# Editing a minibinder against RNA 2',3'-cyclic phosphodiesterase

The target is RNA 2',3'-cyclic phosphodiesterase from an Acidobacteriota bacterium.

Target sequence: MTRIQKKPPPNWFAAFAIEPTAAMRAWLDTIAENAPLGVVFFKPMDLHITVAFFGALSSEQVPVLLQTIGKIAFSPFSIEFGETRALPSRKRFSALTLTLGKGRDKVTKMMGELESNLLALVGKRSRRSPLPHMTFARPKKRSDGEILSWLDQLNPPDCSVIIREITMYTRSDNRRQSLFKRVN

Starting binder sequence: MTRDESVALIDKFFQSLVRQLREGKMTGAEALQQLEEFAVKKGLLEYLEDFYEELDDVIEEINQ

Structure prediction before any mutation:
């Protein structure tokens, strides 16, 4: 009973889940008040920093990754956010993001080691140049200069968040409620 | 290749997939598979997640 017509196979990724502080929630509310038409914000439950993007996986590959990810342990640590950035580029973007400030080097090193190891388990190749970032919104319409001008005016939130664990994510069953769901 | 050139290259292929999806010539599963294969073949894996997520949104929109 898995025949849902035209629905694509789910994509999968491993990420640090981000639980926004009160300061980050206030920042998101403030910037949303003046956001251009067509900027669609992530819900708090969808905030994350991707470590490894797997794409489509077989039913045999998912349990291998879940077991491996569940054994990853590290001491929790603090990060801060840096400048905003439109990805993949300013000329053509689909993600409105915060880069990292404090903790950037540690996260970058962790991403490089973890991404390589996890992708190898499913026979996939790692990214060449990871940029740690947290997507907070997507443009719904054509990317344009009004959105870039707004984005360039934003200062990052003045807050820290704690990175505690890495989790497996996939497409949510009800994307009106959230884009992604965590899988254990 | 520069970042702008790399993004333009995968975007051109992405737009071709979107066109085929809207014309009913391709399934969502086929489009996602071809996007990943293109990124591997052309050395564009850095950009795969962003375009994959965007293509997934297009597929959902079409299937409303």
């Amino acid at each position: 009973m898995t025949r849902i017509q035209k629905k694509p196979p789910p994509n999968w990724f491993a990420a640090f889940a981000i639980e926004p502080t009160a300061a980050m929630r206030a920042w998101l509310d403030t910037i949303a008040e003046n956001a251009p038409l067509g900027v669609v914000f992530f819900k708090p439950m969808d905030l994350h920093i991707t470590v490894a993007f797997f794409g489509a996986l077989s039913s045999e590959q998912v349990p291998v990754l879940l077991q491996t990810i569940g054994k990853i342990a590290f001491s929790p640590f603090s990060i801060e956010f840096g400048e905003t950035r439109a990805l993949p580029s300013r000329k053509r973007f689909s993600a409105l993001t915060l880069t990292l400030g404090k903790g950037r080097d540690k996260v970058t090193k962790m991403m490089g080691e973890l991404e390589s190891n996890l992708l190898a388990l499913v026979g996939k190749r790692s990214r060449r140049s990871p940029l740690p970032h947290m997507t907070f919104a997507r443009p719904k319409k054509r990317s344009d200069g009004e959105i870039l001008s707004w984005l360039d005016q934003l200062n990052p939130p003045d807050c820290s968040v704690i990175i505690r664990e890495i989790t497996m994510y996939t497409r949510s069953d009800n994307r009106r409620q959230s884009l992604f769901k965590r899988v254990n | 290749m520069t970042r702008d050139e790399s993004v333009a290259l995968i975007d051109k292929f992405f737009q071709s997939l979107v066109r085929q999806l809207r014309e009913g010539k391709m399934t969502g599963a086929e489009a996602l598979q071809q996007l990943e294969e293109f990124a591997v073949k052309k050395g564009l894996l850095e950009y795969l997640e962003d375009f994959y997520e965007e293509l997934d949104d297009v597929i959902e929109e079409i299937n409303q």

All structures and binding outcomes here come from computation, not from experimental measurement.

## Design 1: F14Q and F51Y

The binder with F14Q and F51Y should bind the target less avidly than its parent, the starting sequence. Binder Phe51 rests against target Pro88 and Arg92, whereas Tyr51 only grazes them. Position 14 makes little contact with either side chain. The added hydroxyl may unsettle the ring's fit, though the two edits cannot be separated. Neither is kept.

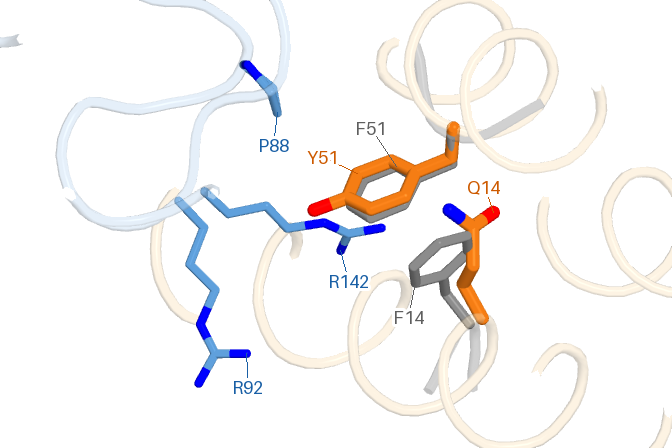
F51Y and F14Q near target Pro88, Arg92 and Arg142, with old side chains in gray, new ones in orange and target residues in blue. Here and below, any dashes link polar atoms that lie close in one sampled model; the text goes by what most predictions agree on, which may be fewer bonds.

## Design 2: D11Y and D50E

If the binder takes on D11Y and D50E, its engagement with the target is predicted to be preserved. Binder Tyr11 still lies against target Arg92 but lacks the salt bridge of Asp11, while Glu50 meets target Pro88 as Asp50 does. That salt bridge appears dispensable in this pairing. With no gain, the parent stays.

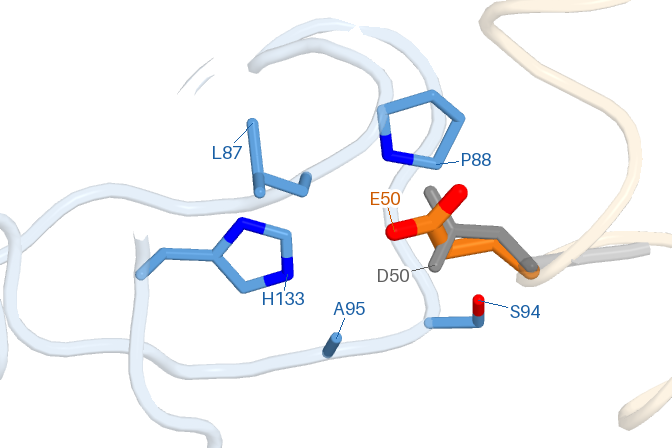
D50E beside target Leu87, Pro88, Ser94, Ala95 and His133.

## Design 3: K12R and E46D

With K12R and E46D, the modelled complex seems more tightly bound. Binder Glu46 only brushes target Arg127 and Ser129, but Asp46 hydrogen-bonds to the backbone of target Arg128 and Ser129. The shorter side chain plausibly holds its carboxylate at a better distance from this loop. Elsewhere, binder Glu30 gains a salt bridge to target Arg3, and binder Leu45 reaches target Arg127.

Position 12 has no lasting contact before or after, so E46D is the likelier contributor, although it is not tested alone. Both edits pass into the new parent.

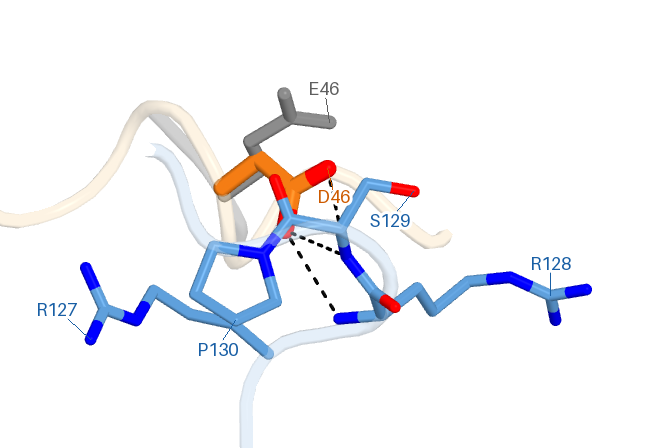
E46D beside target Arg127, Arg128, Ser129 and Pro130.

## Design 4: G24S and L45V

Next come G24S and L45V, and the result is predicted to be as tight a binder as the parent. Binder Val45 retains the contacts of Leu45 with target Arg125 and Arg127, suggesting that a smaller nonpolar group can still cover their aliphatic stems. Binder Ser24 loses only a glancing touch with target Thr2. The parent is unchanged.

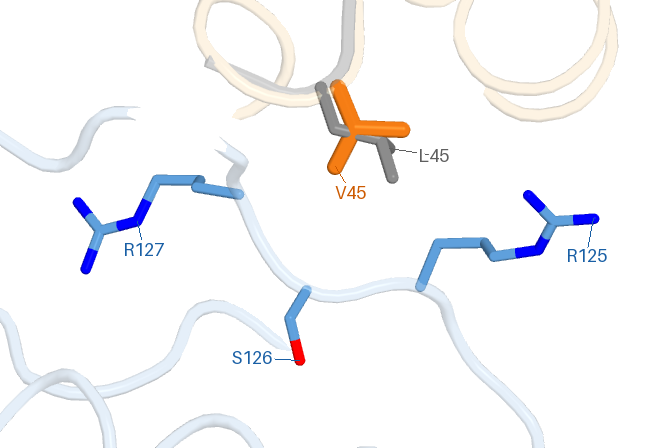
L45V next to target Arg125, Ser126 and Arg127.

## Design 5: L45H and E54L

All told, the L45H and E54L variant is computed to bind the target far more weakly. Binder Glu54 forms salt bridges with target Arg92 and Arg142; Leu54 touches target Ser94 and Arg142 but offers no countercharge. Binder His45 only skims the target loop where Leu45 sits against Arg125 and Arg127. Lost charge pairing and looser packing could both contribute, and both edits are dropped.

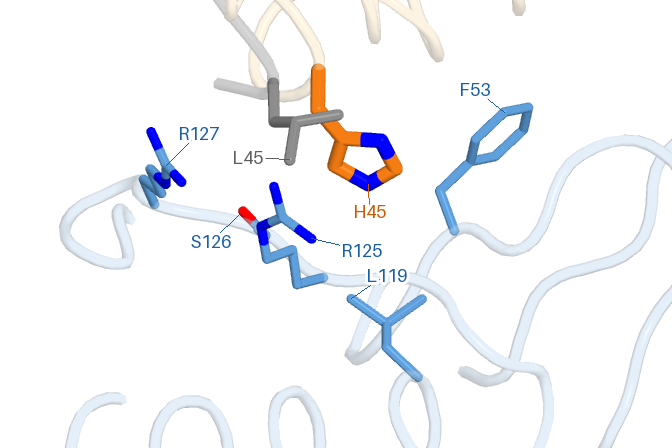
L45H with target Phe53, Leu119, Arg125, Ser126 and Arg127.

## Design 6: D50F and E53H

The binder with D50F and E53H is expected to bind more avidly than the parent. Where binder Asp50 meets only target Pro88, Phe50 spreads across Leu87, Pro88, Ala95 and His133. At binder position 53, histidine gives up a salt bridge to target Arg138 and settles against target Phe13, Phe53 and Phe180.

Rings seem to suit these largely nonpolar patches better than carboxylates, which are costly to strip of water. The credit belongs to the pair, and both edits join the parent.

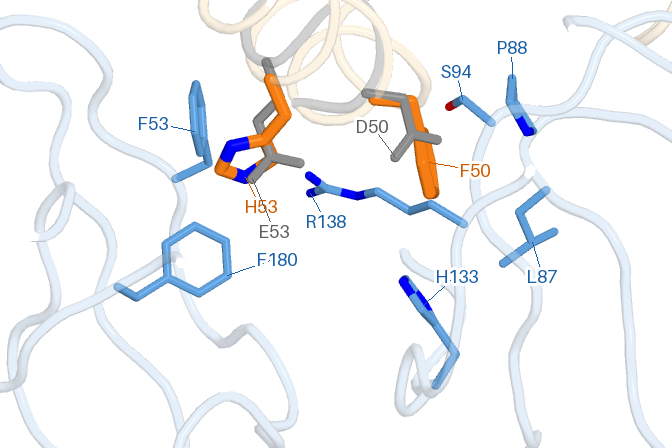
D50F and E53H among target Phe53, Leu87, Pro88, His133, Arg138 and Phe180.

## Design 7: E36D and F51V

If the binder takes on E36D and F51V, its engagement is predicted to be impaired. Both side chains shrink. Binder Asp36 loses the salt bridge that Glu36 makes with target Lys124, and Val51 leaves target Pro88 and scarcely reaches Arg92. Reach probably matters at one or both sites. Neither edit is carried forward.

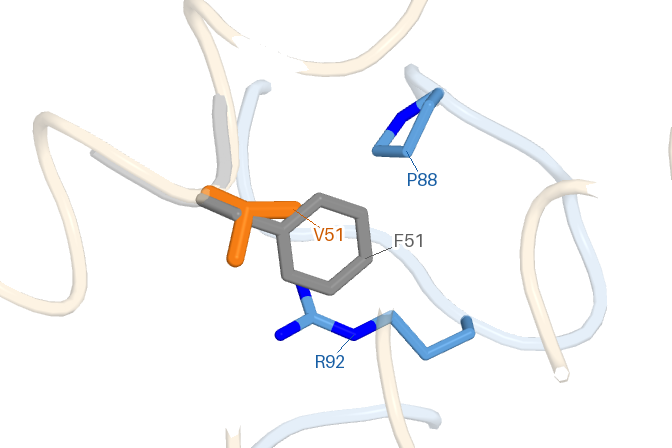
F51V facing target Pro88 and Arg92.

## Design 8: L45Q and E49M

With L45Q and E49M, the modelled complex seems more loosely bound. Binder Met49 still lies against target Thr50 and Phe53, but the hydrogen bond from Glu49 to Thr50 is gone. Binder Gln45 largely withdraws from target Arg125 and Arg127, and its neighbor Asp46 loses hold of target Ser129. The inference is that this surface prefers the parent's arrangement, nonpolar at 45 and polar at 49, which is retained.

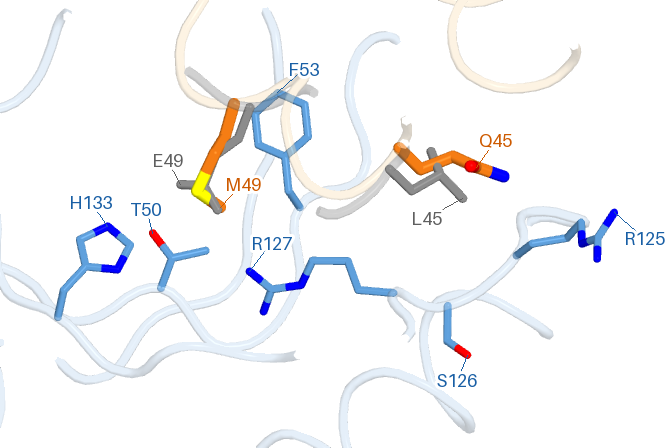
E49M and L45Q near target Thr50, Phe53, Arg125 and Arg127.

## Design 9: F14Y and D56Q

Here the edits are F14Y and D56Q, and the computed binding is as tight as the parent's. Binder Asp56 pairs with target Arg171; Gln56 instead hydrogen-bonds to the backbone of target Pro9 and leans on Asn11 and Arg171. Binder Asp57 picks up the salt bridge, which may offset the loss. Tyr14 remains at the fringe of the interface, and the parent stands.

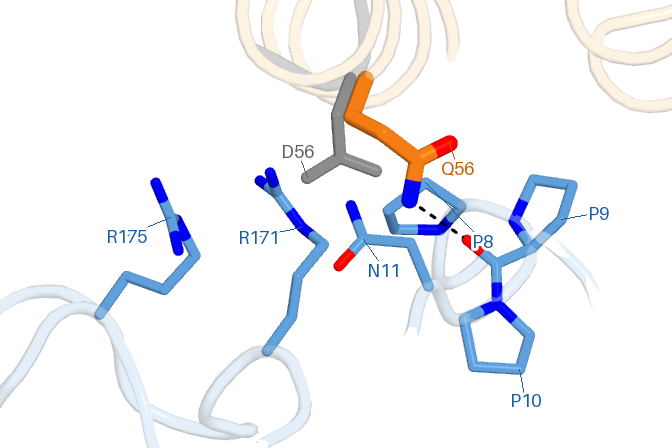
D56Q with target Pro8, Pro9, Asn11 and Arg171.

## Design 10: F14Y and E60M

Overall, the F14Y and E60M variant is predicted to bind no differently from the parent. Binder Met60 trades the salt bridges of Glu60, to target Arg171 and Arg175, for packing against target Pro8 and Arg171. This looks like an even exchange of charge pairing for nonpolar contact. Binder Tyr14 again only grazes target Arg92. Neither edit is adopted.

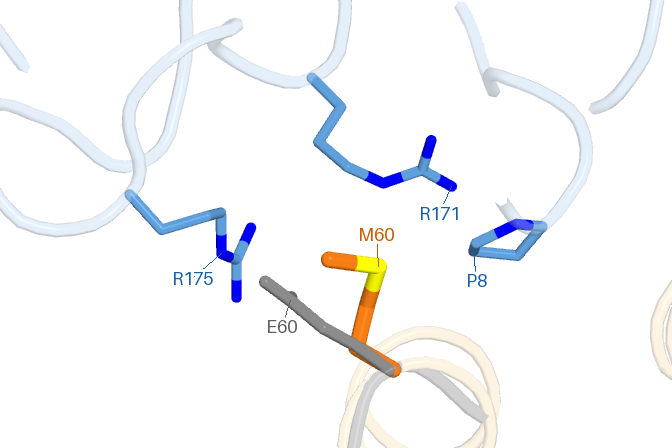
E60M beside target Pro8, Arg171 and Arg175.

## Design 11: E49K and E54Q

The binder with E49K and E54Q is expected to bind far less avidly than the parent. Binder Gln54 has nearly the shape of glutamate but loses the salt bridges to target Arg92 and Arg142. Binder Lys49 hydrogen-bonds to target Thr50 and His133, yet brings positive charge to an arginine-rich surface. Poorer electrostatics is a reasonable explanation, with each edit's share unknown. Both are discarded.

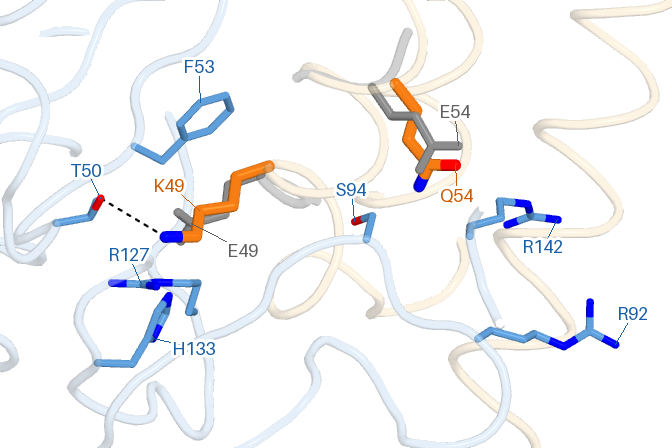
E49K and E54Q among target Thr50, Phe53, Arg92, Ser94, His133 and Arg142.

## Design 12: E30L and I62V

If the binder acquires E30L and I62V, its predicted engagement holds steady. Binder Leu30 forfeits the salt bridge to target Arg3, and Val62 no longer reaches target Gln5. Both partners lie in the target's N-terminal stretch, which may be too flexible for these contacts to be worth much. The parent is kept.

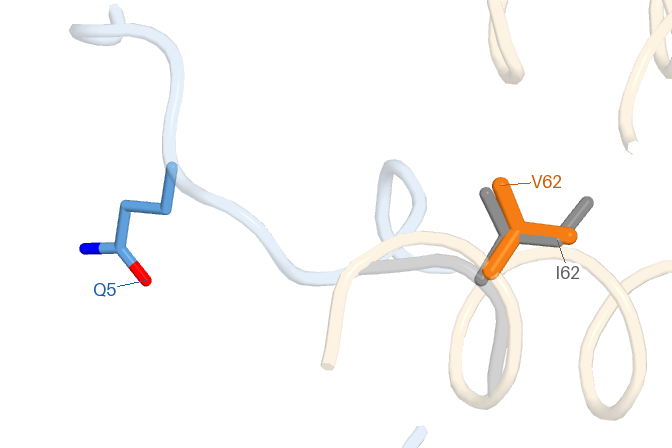
I62V near target Gln5.

## Design 13: F50S and N63Y

With F50S and N63Y, the modelled complex seems just as tightly bound. Binder Ser50 abandons the broad packing of Phe50 and only brushes target Pro88 and Ser94. Binder Tyr63 replaces a hydrogen bond to the backbone of target Lys6 with packing along Lys6 and Lys7. Tyrosine may compensate, or Phe50 may matter less than its contacts suggest; this design cannot tell which. The parent remains.

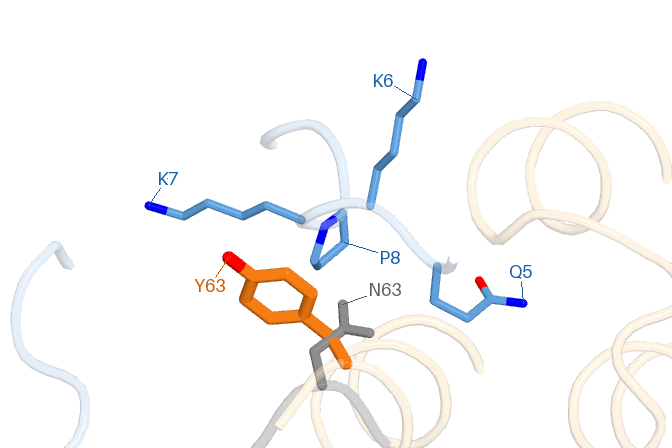
N63Y alongside target Gln5, Lys6, Lys7 and Pro8.

## Design 14: V40Y and L45H

The pair under evaluation is V40Y and L45H, and the result is predicted to bind as tightly as the parent. Binder Val40 hardly reaches target Arg125, whereas Tyr40 lies against Lys124 and Arg125 and hydrogen-bonds with the latter. Binder His45 keeps target Arg125, loses Arg127 and bonds to the backbone of Ser126.

Histidine is thus tolerated at 45 here, perhaps with help from Tyr40. That hints at E54L as the larger problem in design 5. Neither new edit is retained.

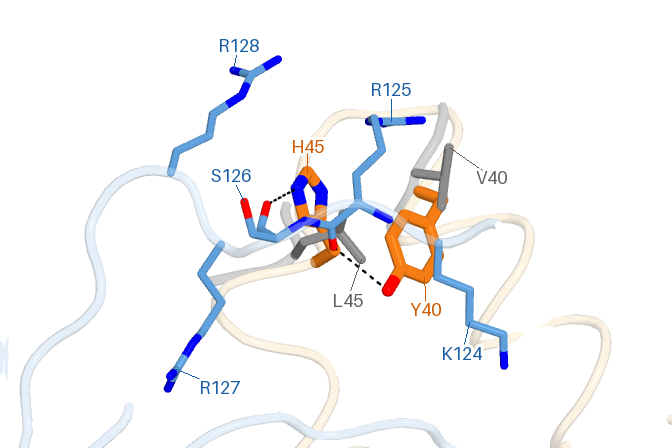
L45H and V40Y beside the target stretch from Lys124 to Arg128.

## Design 15: L21A and F50L

On balance, the L21A and F50L variant is computed to bind about as strongly as the parent. Binder Leu50 still covers target Leu87, Pro88 and Ala95, missing only His133, so an aromatic ring appears unnecessary. Binder Ala21 loses just a faint contact with target Gln5. The parent carries on unchanged.

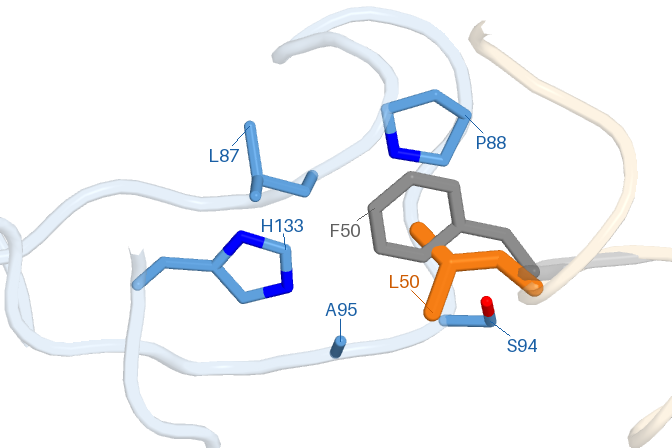
F50L with target Leu87, Pro88, Ser94, Ala95 and His133.

## Design 16: V7M and G24S

The binder with V7M and G24S is expected to bind far less avidly than the parent. Binder Met7 keeps target Pro88 and Arg92 but loses Ser89, and Ser24 has less of glycine's light contact with the target's N-terminus. Farther away, binder Asp46 loses its hydrogen bonds to target Arg128 and Ser129, and Leu45 leaves target Arg127.

Because G24S is tolerated in design 4, the longer methionine may be shifting the whole binder, although that design has a different parent and partner edit. Both edits are set aside.

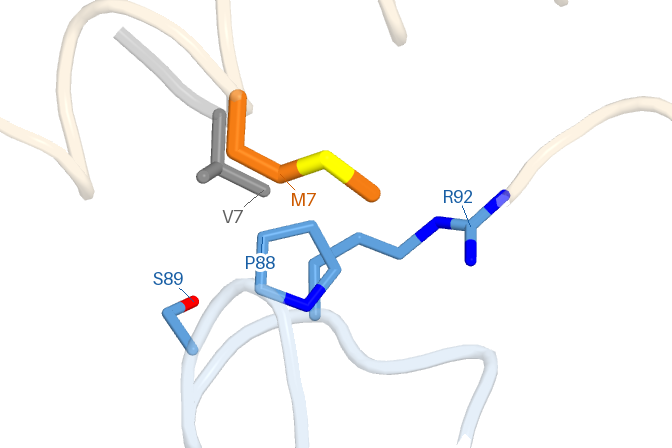
V7M next to target Pro88, Ser89 and Arg92.

## Design 17: M26S and E49Q

If the binder takes on M26S and E49Q, its engagement is predicted to suffer. Binder Gln49 stays against target Phe53 but loses the hydrogen bond to Thr50, and binder Asp46 slips from target Ser129. Binder Ser26 also lacks the backbone hydrogen bond that Met26 makes to target Gln5. An amide may be a poor substitute for the carboxylate at 49, though either edit could be responsible. Neither is kept.

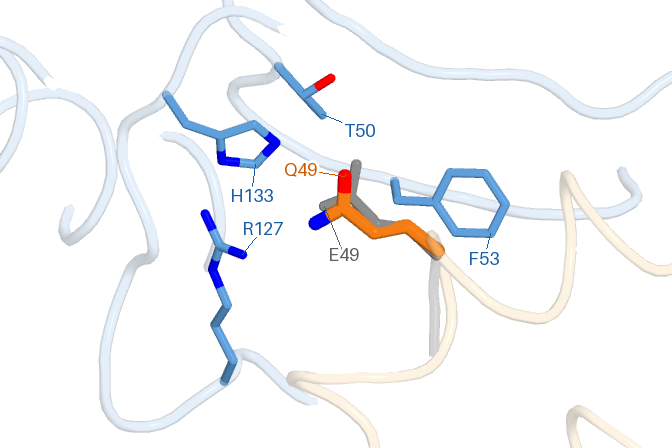
E49Q near target Thr50, Phe53, Arg127 and His133.

## The final binder: K12R, E46D, D50F and E53H

The best overall is design 6, which includes the edits of design 3. It is predicted to bind far better than the starting binder, and its interface is modelled with confidence.

Final binder sequence: MTRDESVALIDRFFQSLVRQLREGKMTGAEALQQLEEFAVKKGLLDYLEFFYHELDDVIEEINQ

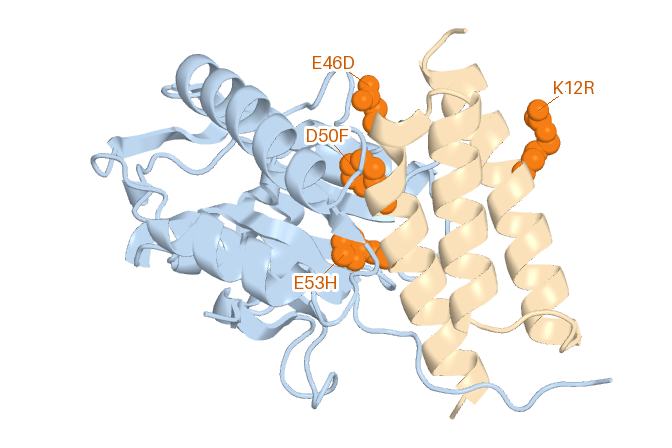
The whole final complex, with the target in pale blue, the binder in pale orange and the side chains changed by K12R, E46D, D50F and E53H as orange spheres.

## What this target wants from a binder

The predictions favor an interface carried by the binder's third helix, with acids facing polar and basic sites and rings facing nonpolar ones. The preferred acids are a short Asp46 for the backbone of target Arg128 and Ser129, Glu49 for target Thr50, and Glu54 for target Arg92 and Arg142. Every design that removes the acid at 49 or 54 has weaker predicted binding, though always alongside another edit.

For packing, the predictions favor binder Phe51 against target Pro88 and Arg92, and His53 against the target's cluster of phenylalanines. Phenylalanine or leucine suits binder position 50, where even serine is tolerated alongside N63Y. Leucine or valine suits 45, with histidine tolerated alongside V40Y. Binder positions 11, 30, 56, 60, 62 and 63 accept the replacements tried, without net gain.

The predictions argue against neutralizing or reversing the charges at binder positions 49 and 54, and against tyrosine or valine at 51. More tentatively, they favor keeping binder Val7 compact and Glu36 long enough to reach target Lys124.